# Side-chain edits in a minibinder against a Ralstonia prophage protein

The surface that the binder covers on this Ralstonia prophage protein is mostly helical and rich in methionine, proline and aliphatic side chains. A glutamine interrupts this hydrophobic stretch, with a loop at one end and lysine and glutamate side chains at the other. The binder is a 91-residue protein with four helices.

Target sequence: MRLVTMEQWDAFSALMEEIHEAMGKMIPIVQGLAVLAANVDPMDPAQESIPINALRAGAEVKKQAEELMERFEVMARICTGEKRKPGESLMEFIERFGAMDEGEIHGAMARNGVRLVGRRK

Starting binder sequence: MSEREEKHKELVRQIIHFSKDAADKAKKIYFTDEEIEKAKKLYDEFEENIDNKEKSVEILKKLLDIDKKKFKEIGLDTKLLDLQEKVLNNL

Here is the predicted structure of the unmutated complex.
Amino acid sequence: MRLVTMEQWDAFSALMEEIHEAMGKMIPIVQGLAVLAANVDPMDPAQESIPINALRAGAEVKKQAEELMERFEVMARICTGEKRKPGESLMEFIERFGAMDEGEIHGAMARNGVRLVGRRK
Amino acid sequence: MSEREEKHKELVRQIIHFSKDAADKAKKIYFTDEEIEKAKKLYDEFEENIDNKEKSVEILKKLLDIDKKKFKEIGLDTKLLDLQEKVLNNL
Repeated sequence: MRLVTMEQWDAFSALMEEIHEAMGKMIPIVQGLAVLAANVDPMDPAQESIPINALRAGAEVKKQAEELMERFEVMARICTGEKRKPGESLMEFIERFGAMDEGEIHGAMARNGVRLVGRRK
Repeated sequence: MSEREEKHKELVRQIIHFSKDAADKAKKIYFTDEEIEKAKKLYDEFEENIDNKEKSVEILKKLLDIDKKKFKEIGLDTKLLDLQEKVLNNL
């Protein structure tokens, strides 16, 4: 039997919402890079650095979202015992969890020998 | 000038590949597989037409329409997408 603190559980519970928010924001940001690229004048020296700087900013946004997803995988394993299946991508794993209701999550915890302990405020 | 234009095209291709890959991953949460595949094909069409401004704008508008329709369905804010469409309409 593996024990999970309320602090760990609260951090895990917040991650799914953080990931959904980050992905929702990332879509218009990364597509905006394509719009920017179509709009930049290649013959204007003042605009020369704009596509490069935009790409770097987009890469940082993507990296931050990826770090959330990797943290989710770790916390899901700690808090529920669930692991990625063979051949399952990290995004597929997150989608599978997002499709689970509270009862399914508790069932996974019970199946994996994980128990939440501690006192809520 | 010709060299500068070639460097610009290469950078645009890098942006297209980045945007396509990042959007594919982000869309998994909200979009159907069919919508995602349609968007990926539109990114491919954009890359094939980077020298044709009018065609590129048309393709980007189709990409935006996919995203705006989904965001309205699920209640996400469309302000950034609306701004991008306004930019494309002035090109």

All structures and binding outcomes here are computed, and none is measured.

Binder helix 1 runs from the target loop at Val40, Pro42 and Met43, past Leu33 and Leu55, to Met23 and Met91. Helices 2 to 4 cover target residues from Ile27 to Val35. Edits always refer to the binder. Each candidate is built on and compared with the reference, the best design so far, which is initially the starting sequence.

## 1. Candidate A26T/K27F/I29M/D67I

Predicted affinity after A26T/K27F/I29M/D67I stands about level with that of the reference. In helix 1, Thr26 keeps target Met23 and Met26 but loses Ile27, while Phe27 adds target Val30 and Met29 adds target Ile19. In helix 3, Ile67 trades the aspartate's hydrogen bond to target Gln31 for nonpolar contact with Ile27 and Gln31. Binder Val12 and Ile15 lose contacts elsewhere, so gains and losses may cancel. The edits are not kept.

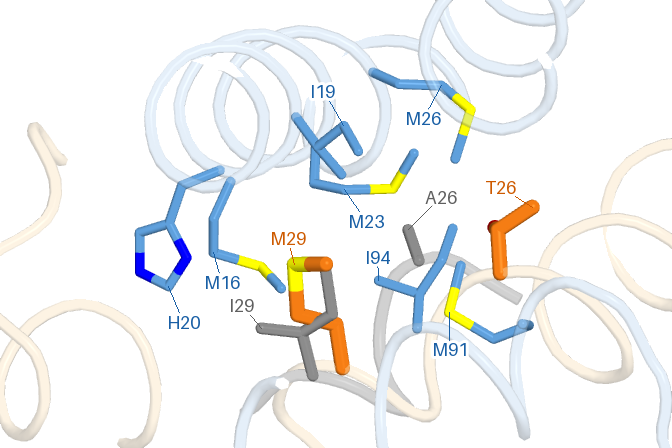
Edits I29M and A26T near target Ile19, His20, Met23, Met26 and Met91, with old side chains in gray, new ones in orange and target residues in blue. In every panel, a dashed line is a polar contact in that particular model; the text goes by what most predictions agree on, which may be fewer bonds.

## 2. Candidate K25Q

The computed call for K25Q is that binding is up. Lys25, in helix 1, sits close to the like charge of target Lys62. The neutral glutamine only grazes that residue and its neighbors, so relief of repulsion is a likelier cause than new packing. This candidate becomes the reference.

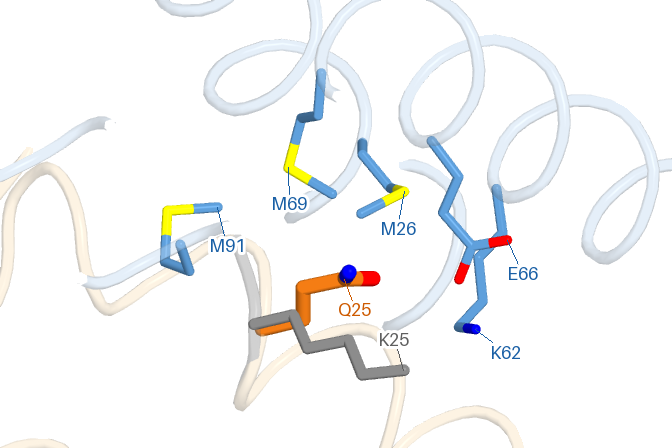
Edit K25Q beside target Met26, Lys62, Glu66, Met69 and Met91.

## 3. Candidate A26Y

Under A26Y, the modelled affinity moves sharply downward. Ala26 rests against target Met23, Met26 and Ile27. Tyrosine gives up Ile27 and reaches target Lys62 and Met69 without forming a hydrogen bond. Binder Phe18, Ala22 and Lys27 each lose a contact, suggesting that the large ring disturbs the seating of helix 1. Ala26 stays.

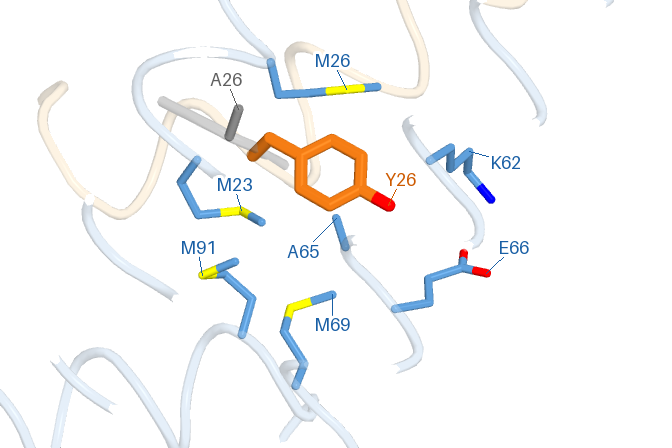
Edit A26Y among target Met23, Met26, Lys62, Glu66 and Met69.

## 4. Candidate K27Y

Expected affinity after K27Y stands far below that of the reference. Like the lysine, this helix 1 tyrosine lies against target Ile27, and it adds a hydrogen bond to target Gln31. The contacts do not explain the loss, nor does ring size alone, since candidate 1 accommodates phenylalanine here alongside other edits. Lys27 stays.

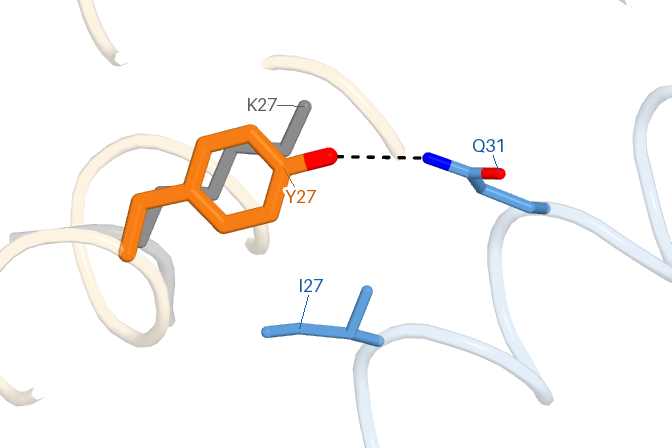
Edit K27Y next to target Ile27 and Gln31.

## 5. Candidate Q25K/A26H

For Q25K/A26H, the prediction is that binding is up. His26 retains the alanine's contacts with target Met23 and Met26, exchanges Ile27 for Lys62 and Glu66, and hydrogen-bonds to Glu66. The restored Lys25 only brushes target Met91, without its earlier close approach to Lys62. Elsewhere, binder Arg4 forms a salt bridge with target Glu48, and binder Tyr30 gains a hydrogen bond to target His20.

This candidate differs from the starting design only at position 26, so its advantage over the start belongs to histidine. The compact polar ring appears to suit a site where methionines meet charged residues. It becomes the reference.

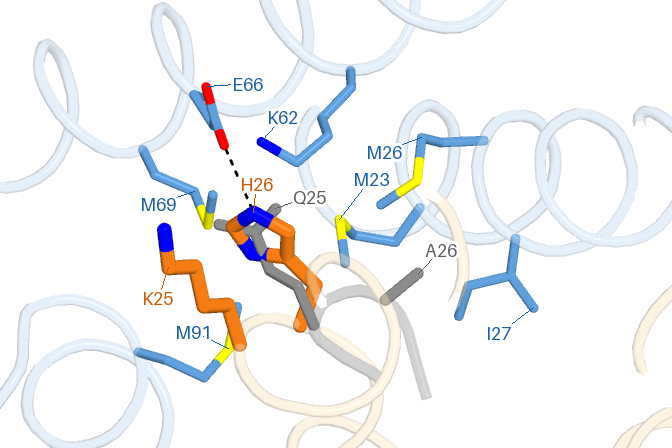
Edits A26H and Q25K near target Met23, Met26, Lys62, Glu66 and Met91.

## 6. Candidate I15L/K27S

Under I15L/K27S, predicted affinity drops steeply. In the reference, Ile15 sits among target Leu33, Ala34 and Leu55, while Lys27 makes only marginal contact with target Ile27. The candidate has no reliable bound arrangement, so its contacts cannot be read. The more engaged position 15 is the likelier cause, but this pair cannot establish that. Neither edit is kept.

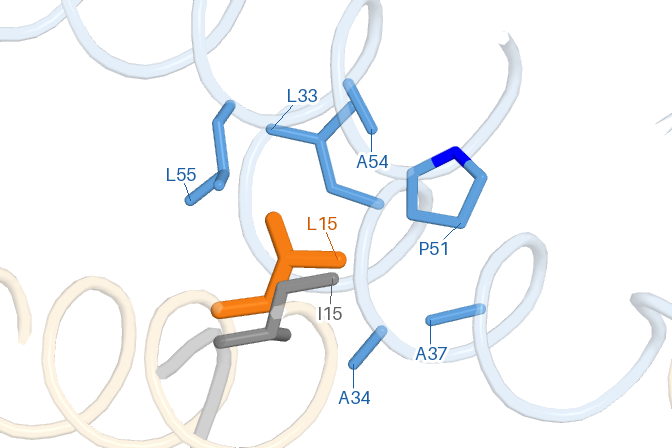
Edit I15L among target Leu33, Ala34, Pro51, Ala54 and Leu55.

## 7. Candidate Q14E/I29A

Computed affinity after Q14E/I29A stands well below that of the reference. Glu14 lies against target Leu55, which the glutamine hardly reaches. At the end of helix 1, Ala29 keeps target Met91 but loses the isoleucine's contacts with target His20 and Met23. Lost packing and a charge beside a leucine could both contribute, and both edits are discarded.

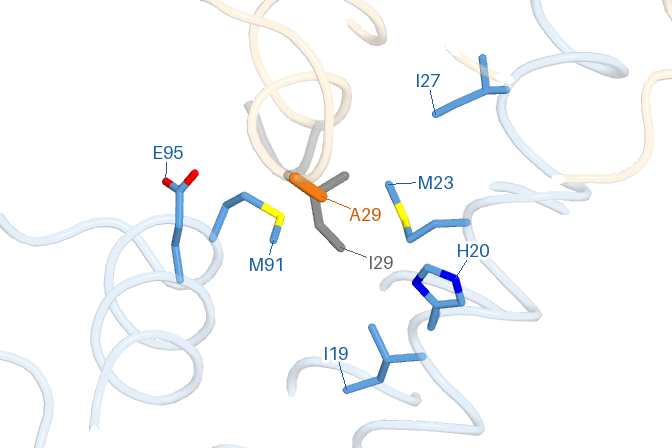
Edit I29A near target His20, Met23 and Met91.

## 8. Candidate R4E/Q84I

The modelled call for R4E/Q84I is that binding is far down. Arg4, early in helix 1, touches target Met43 and Pro45 and pairs with Glu48. Gln84, in helix 4, hydrogen-bonds to the backbone of target Pro28 and contacts Gln31, Gly32 and Val35. No dependable complex emerges for the candidate. Glutamate could repel target Glu48, and an isoleucine side chain cannot hydrogen-bond, but the effects are not separable. The reference is unchanged.

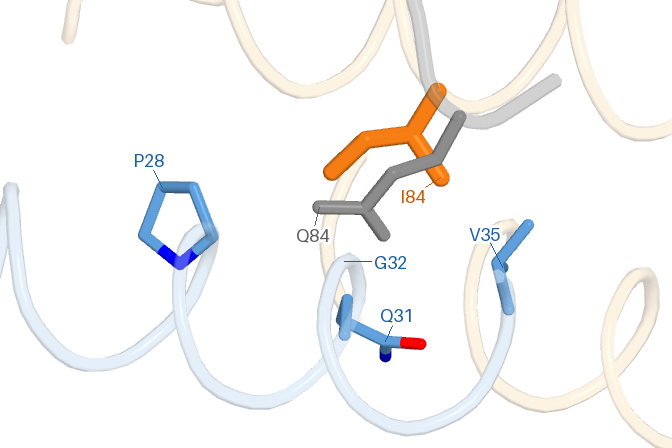
Edit Q84I beside target Pro28, Gln31, Gly32 and Val35.

## 9. Candidate H26I

Under H26I, the expected affinity moves strongly downward. Isoleucine contacts target Met23, Ile27 and Val30, abandoning Met26, Lys62 and the hydrogen bond to Glu66. Binder Lys25 also returns to the vicinity of target Lys62. Hydrophobic contact apparently cannot replace the histidine's link to the charged edge of the site. His26 stays.

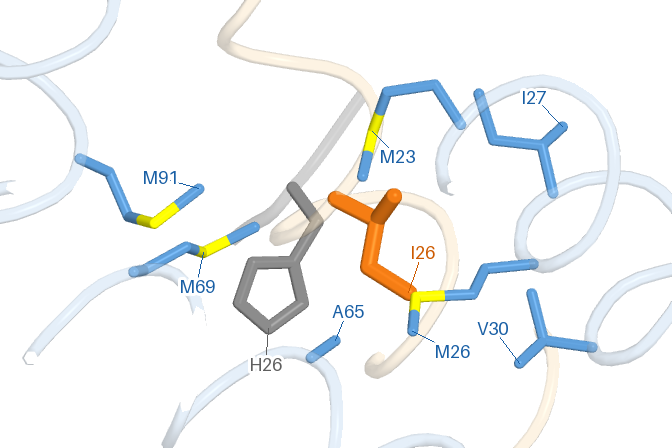
Edit H26I among target Met23, Met26, Ile27 and Val30.

## 10. Candidate I15L

Predicted affinity after I15L alone stands far below that of the reference. Leucine keeps target Leu33 and Leu55 but shifts from Ala34 toward Pro51 and Ala54, and helix 4 loses contacts with target Ile29 and Asn39. The isomers are similarly hydrophobic, so the site probably selects for the β-branched shape of isoleucine. This edit could account for much of the loss in candidate 6. Ile15 stays.

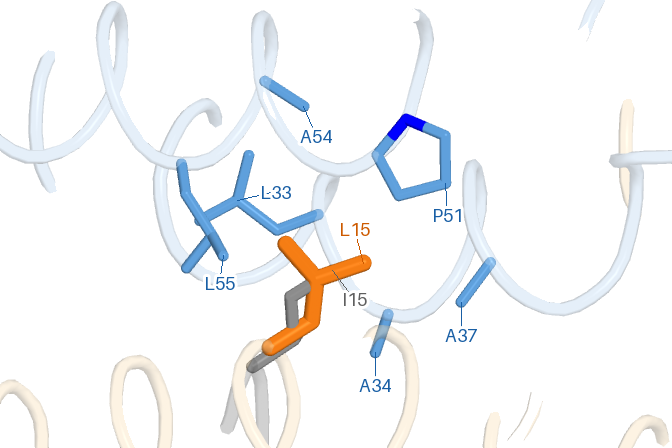
Edit I15L with target Leu33, Ala34, Ala37, Pro51, Ala54 and Leu55.

## 11. Candidate L63E

For L63E, the computed verdict is that binding is markedly down. Leu63, in helix 3, just reaches target Gln31, whereas glutamate hydrogen-bonds to it. Meanwhile binder Ile15, Leu80 and Gln84 lose contact with target Ala34, Ile29 and Val35, respectively. The cost of partly burying a charge, or of disturbing the binder's own packing, may outweigh the new bond. Leu63 stays.

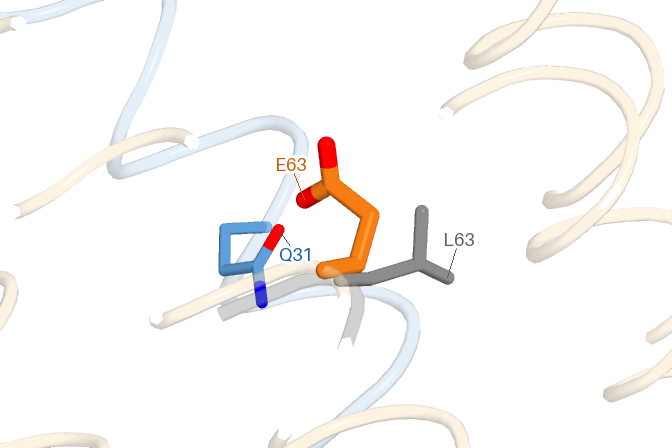
Edit L63E facing target Gln31.

## 12. Candidate L80Y

Under L80Y, the modelled affinity hardly moves. Leucine and tyrosine at this helix 4 position both lie against target Pro28 and Ile29. The site seems to have room for a ring without rewarding it, and the edit is not carried forward.

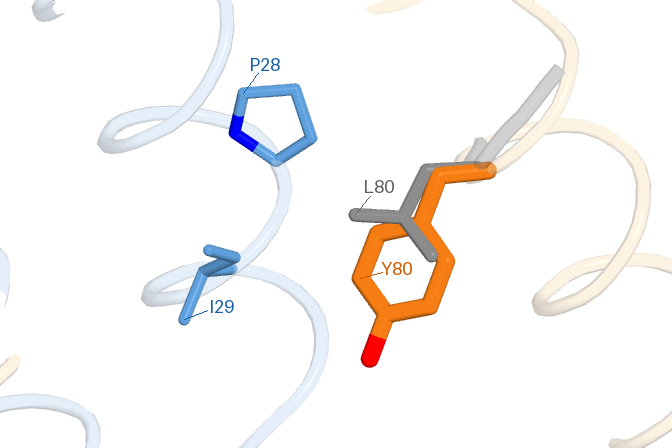
Edit L80Y against target Pro28 and Ile29.

## 13. Candidate Q14W

Expected affinity after Q14W stands roughly level with that of the reference. Tryptophan turns a glancing contact with target Leu55 into a fuller one, while binder Lys25 moves near target Lys62. Position 14 may be too peripheral for added bulk to help, or the repulsion may offset a gain. Gln14 stays.

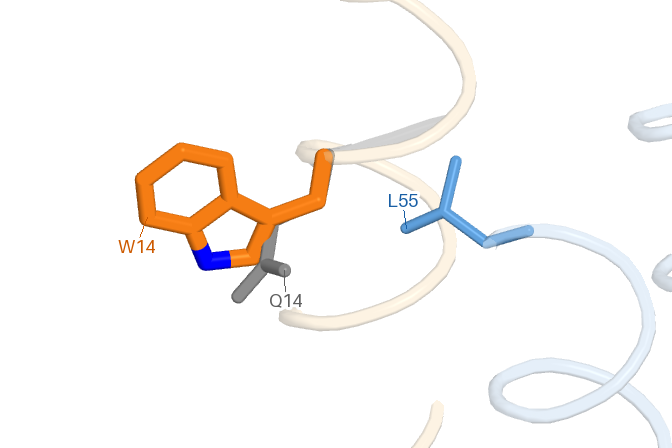
Edit Q14W beside target Leu55.

## 14. Candidate F18L/L88M

The prediction for F18L/L88M is that binding is greatly reduced. Phe18, midway along helix 1, spans target Val30, Leu33, Leu55, Gly58, Ala59 and Lys62. Leucine no longer reaches Val30 or Leu33, and binder Tyr30 loses interactions with target His20. In helix 4, Met88 preserves the contact with target Val35. An underfilled pocket at position 18 is the more plausible cause, although neither edit is tested alone. Both are dropped.

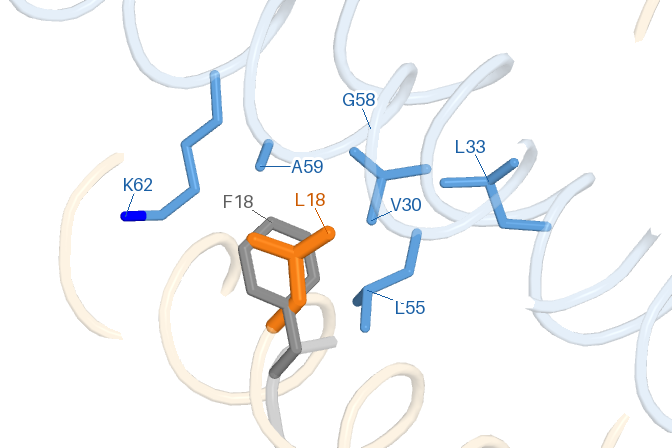
Edit F18L among target Val30, Leu33, Leu55, Gly58, Ala59 and Lys62.

## 15. Candidate R4K/H8R/L11K/H26V

Under R4K/H8R/L11K/H26V, the computed affinity falls a long way. In the reference, binder Arg4 pairs with target Glu48, His8 meets target Val40 and Pro42, Leu11 covers target Pro51 and Ile52, and His26 bonds to target Glu66. The candidate cannot be placed on the target with confidence. It introduces charges opposite nonpolar surface and removes the histidine at position 26, and either could be costly. None of these helix 1 edits is kept.

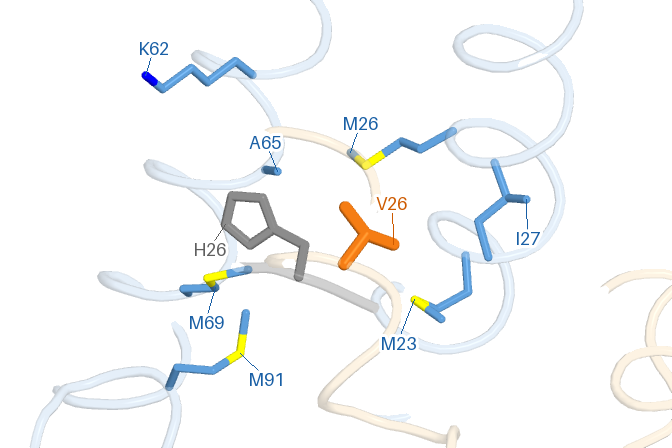
Edit H26V near target Met23, Met26, Ile27 and Lys62.

## 16. Candidate R4Q/I29V/Y43K/F71A

Modelled affinity after R4Q/I29V/Y43K/F71A stands far below that of the reference. The edits remove the charge at position 4, shorten the side chain facing target His20, Met23 and Met91, and put lysine in helix 2 near target Gln31. They also strip the helix 3 ring that covers target Gly24, Ile27 and Pro28. The binding mode is uncertain, so lost hydrophobic packing is only a plausible explanation. The reference is retained.

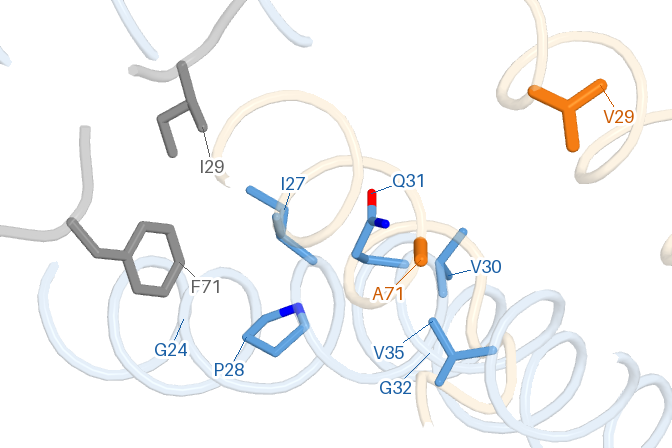
Edits I29V and F71A, superimposed on the reference's pose, with target Gly24, Ile27, Pro28 and Val30.

## 17. Candidate R4K/E5R/K28S/L64N

The computed call for R4K/E5R/K28S/L64N is that binding is up. Lys4 keeps target Met43 but gives up Pro45 and the Glu48 salt bridge, while Arg5 contacts Met43 as the glutamate does. Ser28 hydrogen-bonds to target Glu95, which the lysine only skims. Asn64, in helix 3, remains marginal to target Gln31. Elsewhere, binder Tyr43 gains a hydrogen bond to target Gln31, and binder Gln84 loses its bond to the target backbone.

The serine bond and the removal of an acid from the end of helix 1 nearest target Glu48 may both help, but no edit is isolated. This candidate becomes the reference.

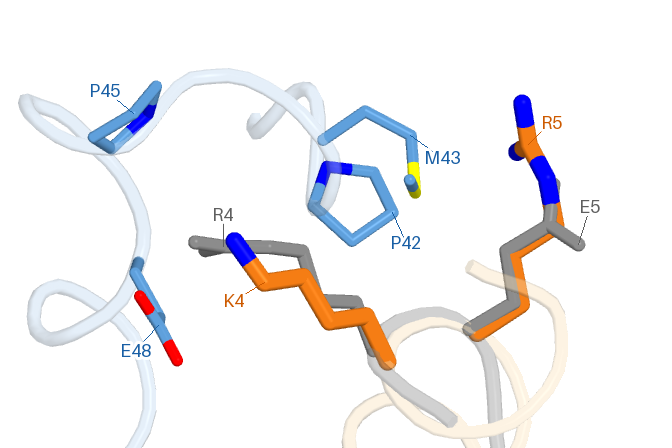
Edits R4K and E5R near target Pro42, Met43, Pro45 and Glu48.

## 18. Candidate S19F

Under S19F, the predicted affinity moves steeply downward. Ser19, in helix 1, hydrogen-bonds to the backbone of target Val30. Phenylalanine cannot make this bond and probably lacks room so close to the target helix. No trustworthy bound structure is available to confirm this. Ser19 stays.

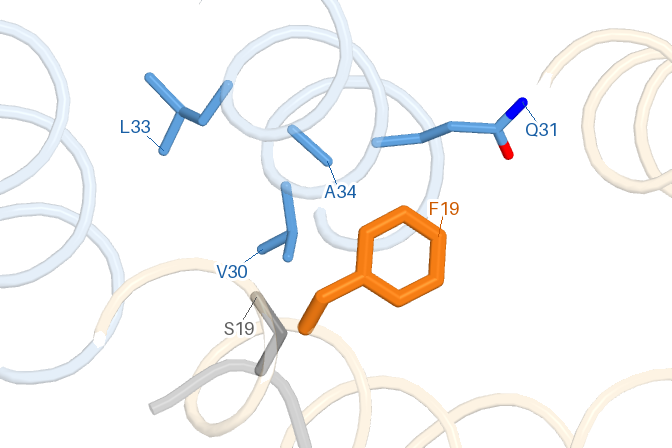
Edit S19F beside target Val30, Gln31, Leu33 and Ala34.

## The resulting design

Candidate 17 is the best overall, with a confidently modelled interface and predicted binding far stronger than that of the start. It carries R4K/E5R/A26H/K28S/L64N, with position 25 back at lysine.

Final binder sequence: MSEKREKHKELVRQIIHFSKDAADKHKSIYFTDEEIEKAKKLYDEFEENIDNKEKSVEILKKLNDIDKKKFKEIGLDTKLLDLQEKVLNNL

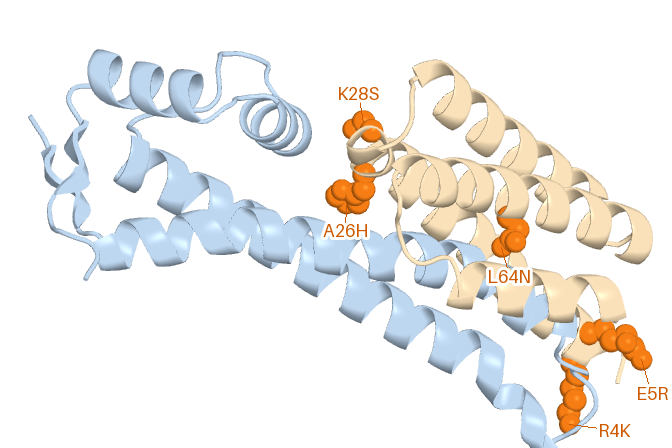
The whole final complex, with the target in pale blue, the binder in pale orange and side chains that differ from the start as orange spheres.

## What the target asks of a binder

The predictions favor a closely fitted hydrophobic center along binder helix 1. Position 15 prefers isoleucine to leucine against target Leu33, Ala34 and Leu55, and position 19 suits a small hydrogen-bond donor facing the backbone of target Val30. Combined edits suggest, less directly, keeping Leu11, Phe18, Ile29 and Phe71 of the binder on their nonpolar patches. Helix 4 supplies further hydrophobic cover for target Pro28 and Val35.

At the charged edge, the predictions favor histidine at position 26, lying against target Met23 and Met26 and bonding to Glu66. Binder Ser28 facing target Glu95, and basic residues at positions 4 and 5, belong to a favored combination but are not individually established.

The predictions disfavor tyrosine or isoleucine in place of the residues tested at position 26, a bulky ring at 19, and probably a positive charge close to target Lys62. Tyrosine at 27 and glutamate at 63 both lower predicted affinity despite bonding to target Gln31, while larger rings at 14 and 80 bring no computed gain.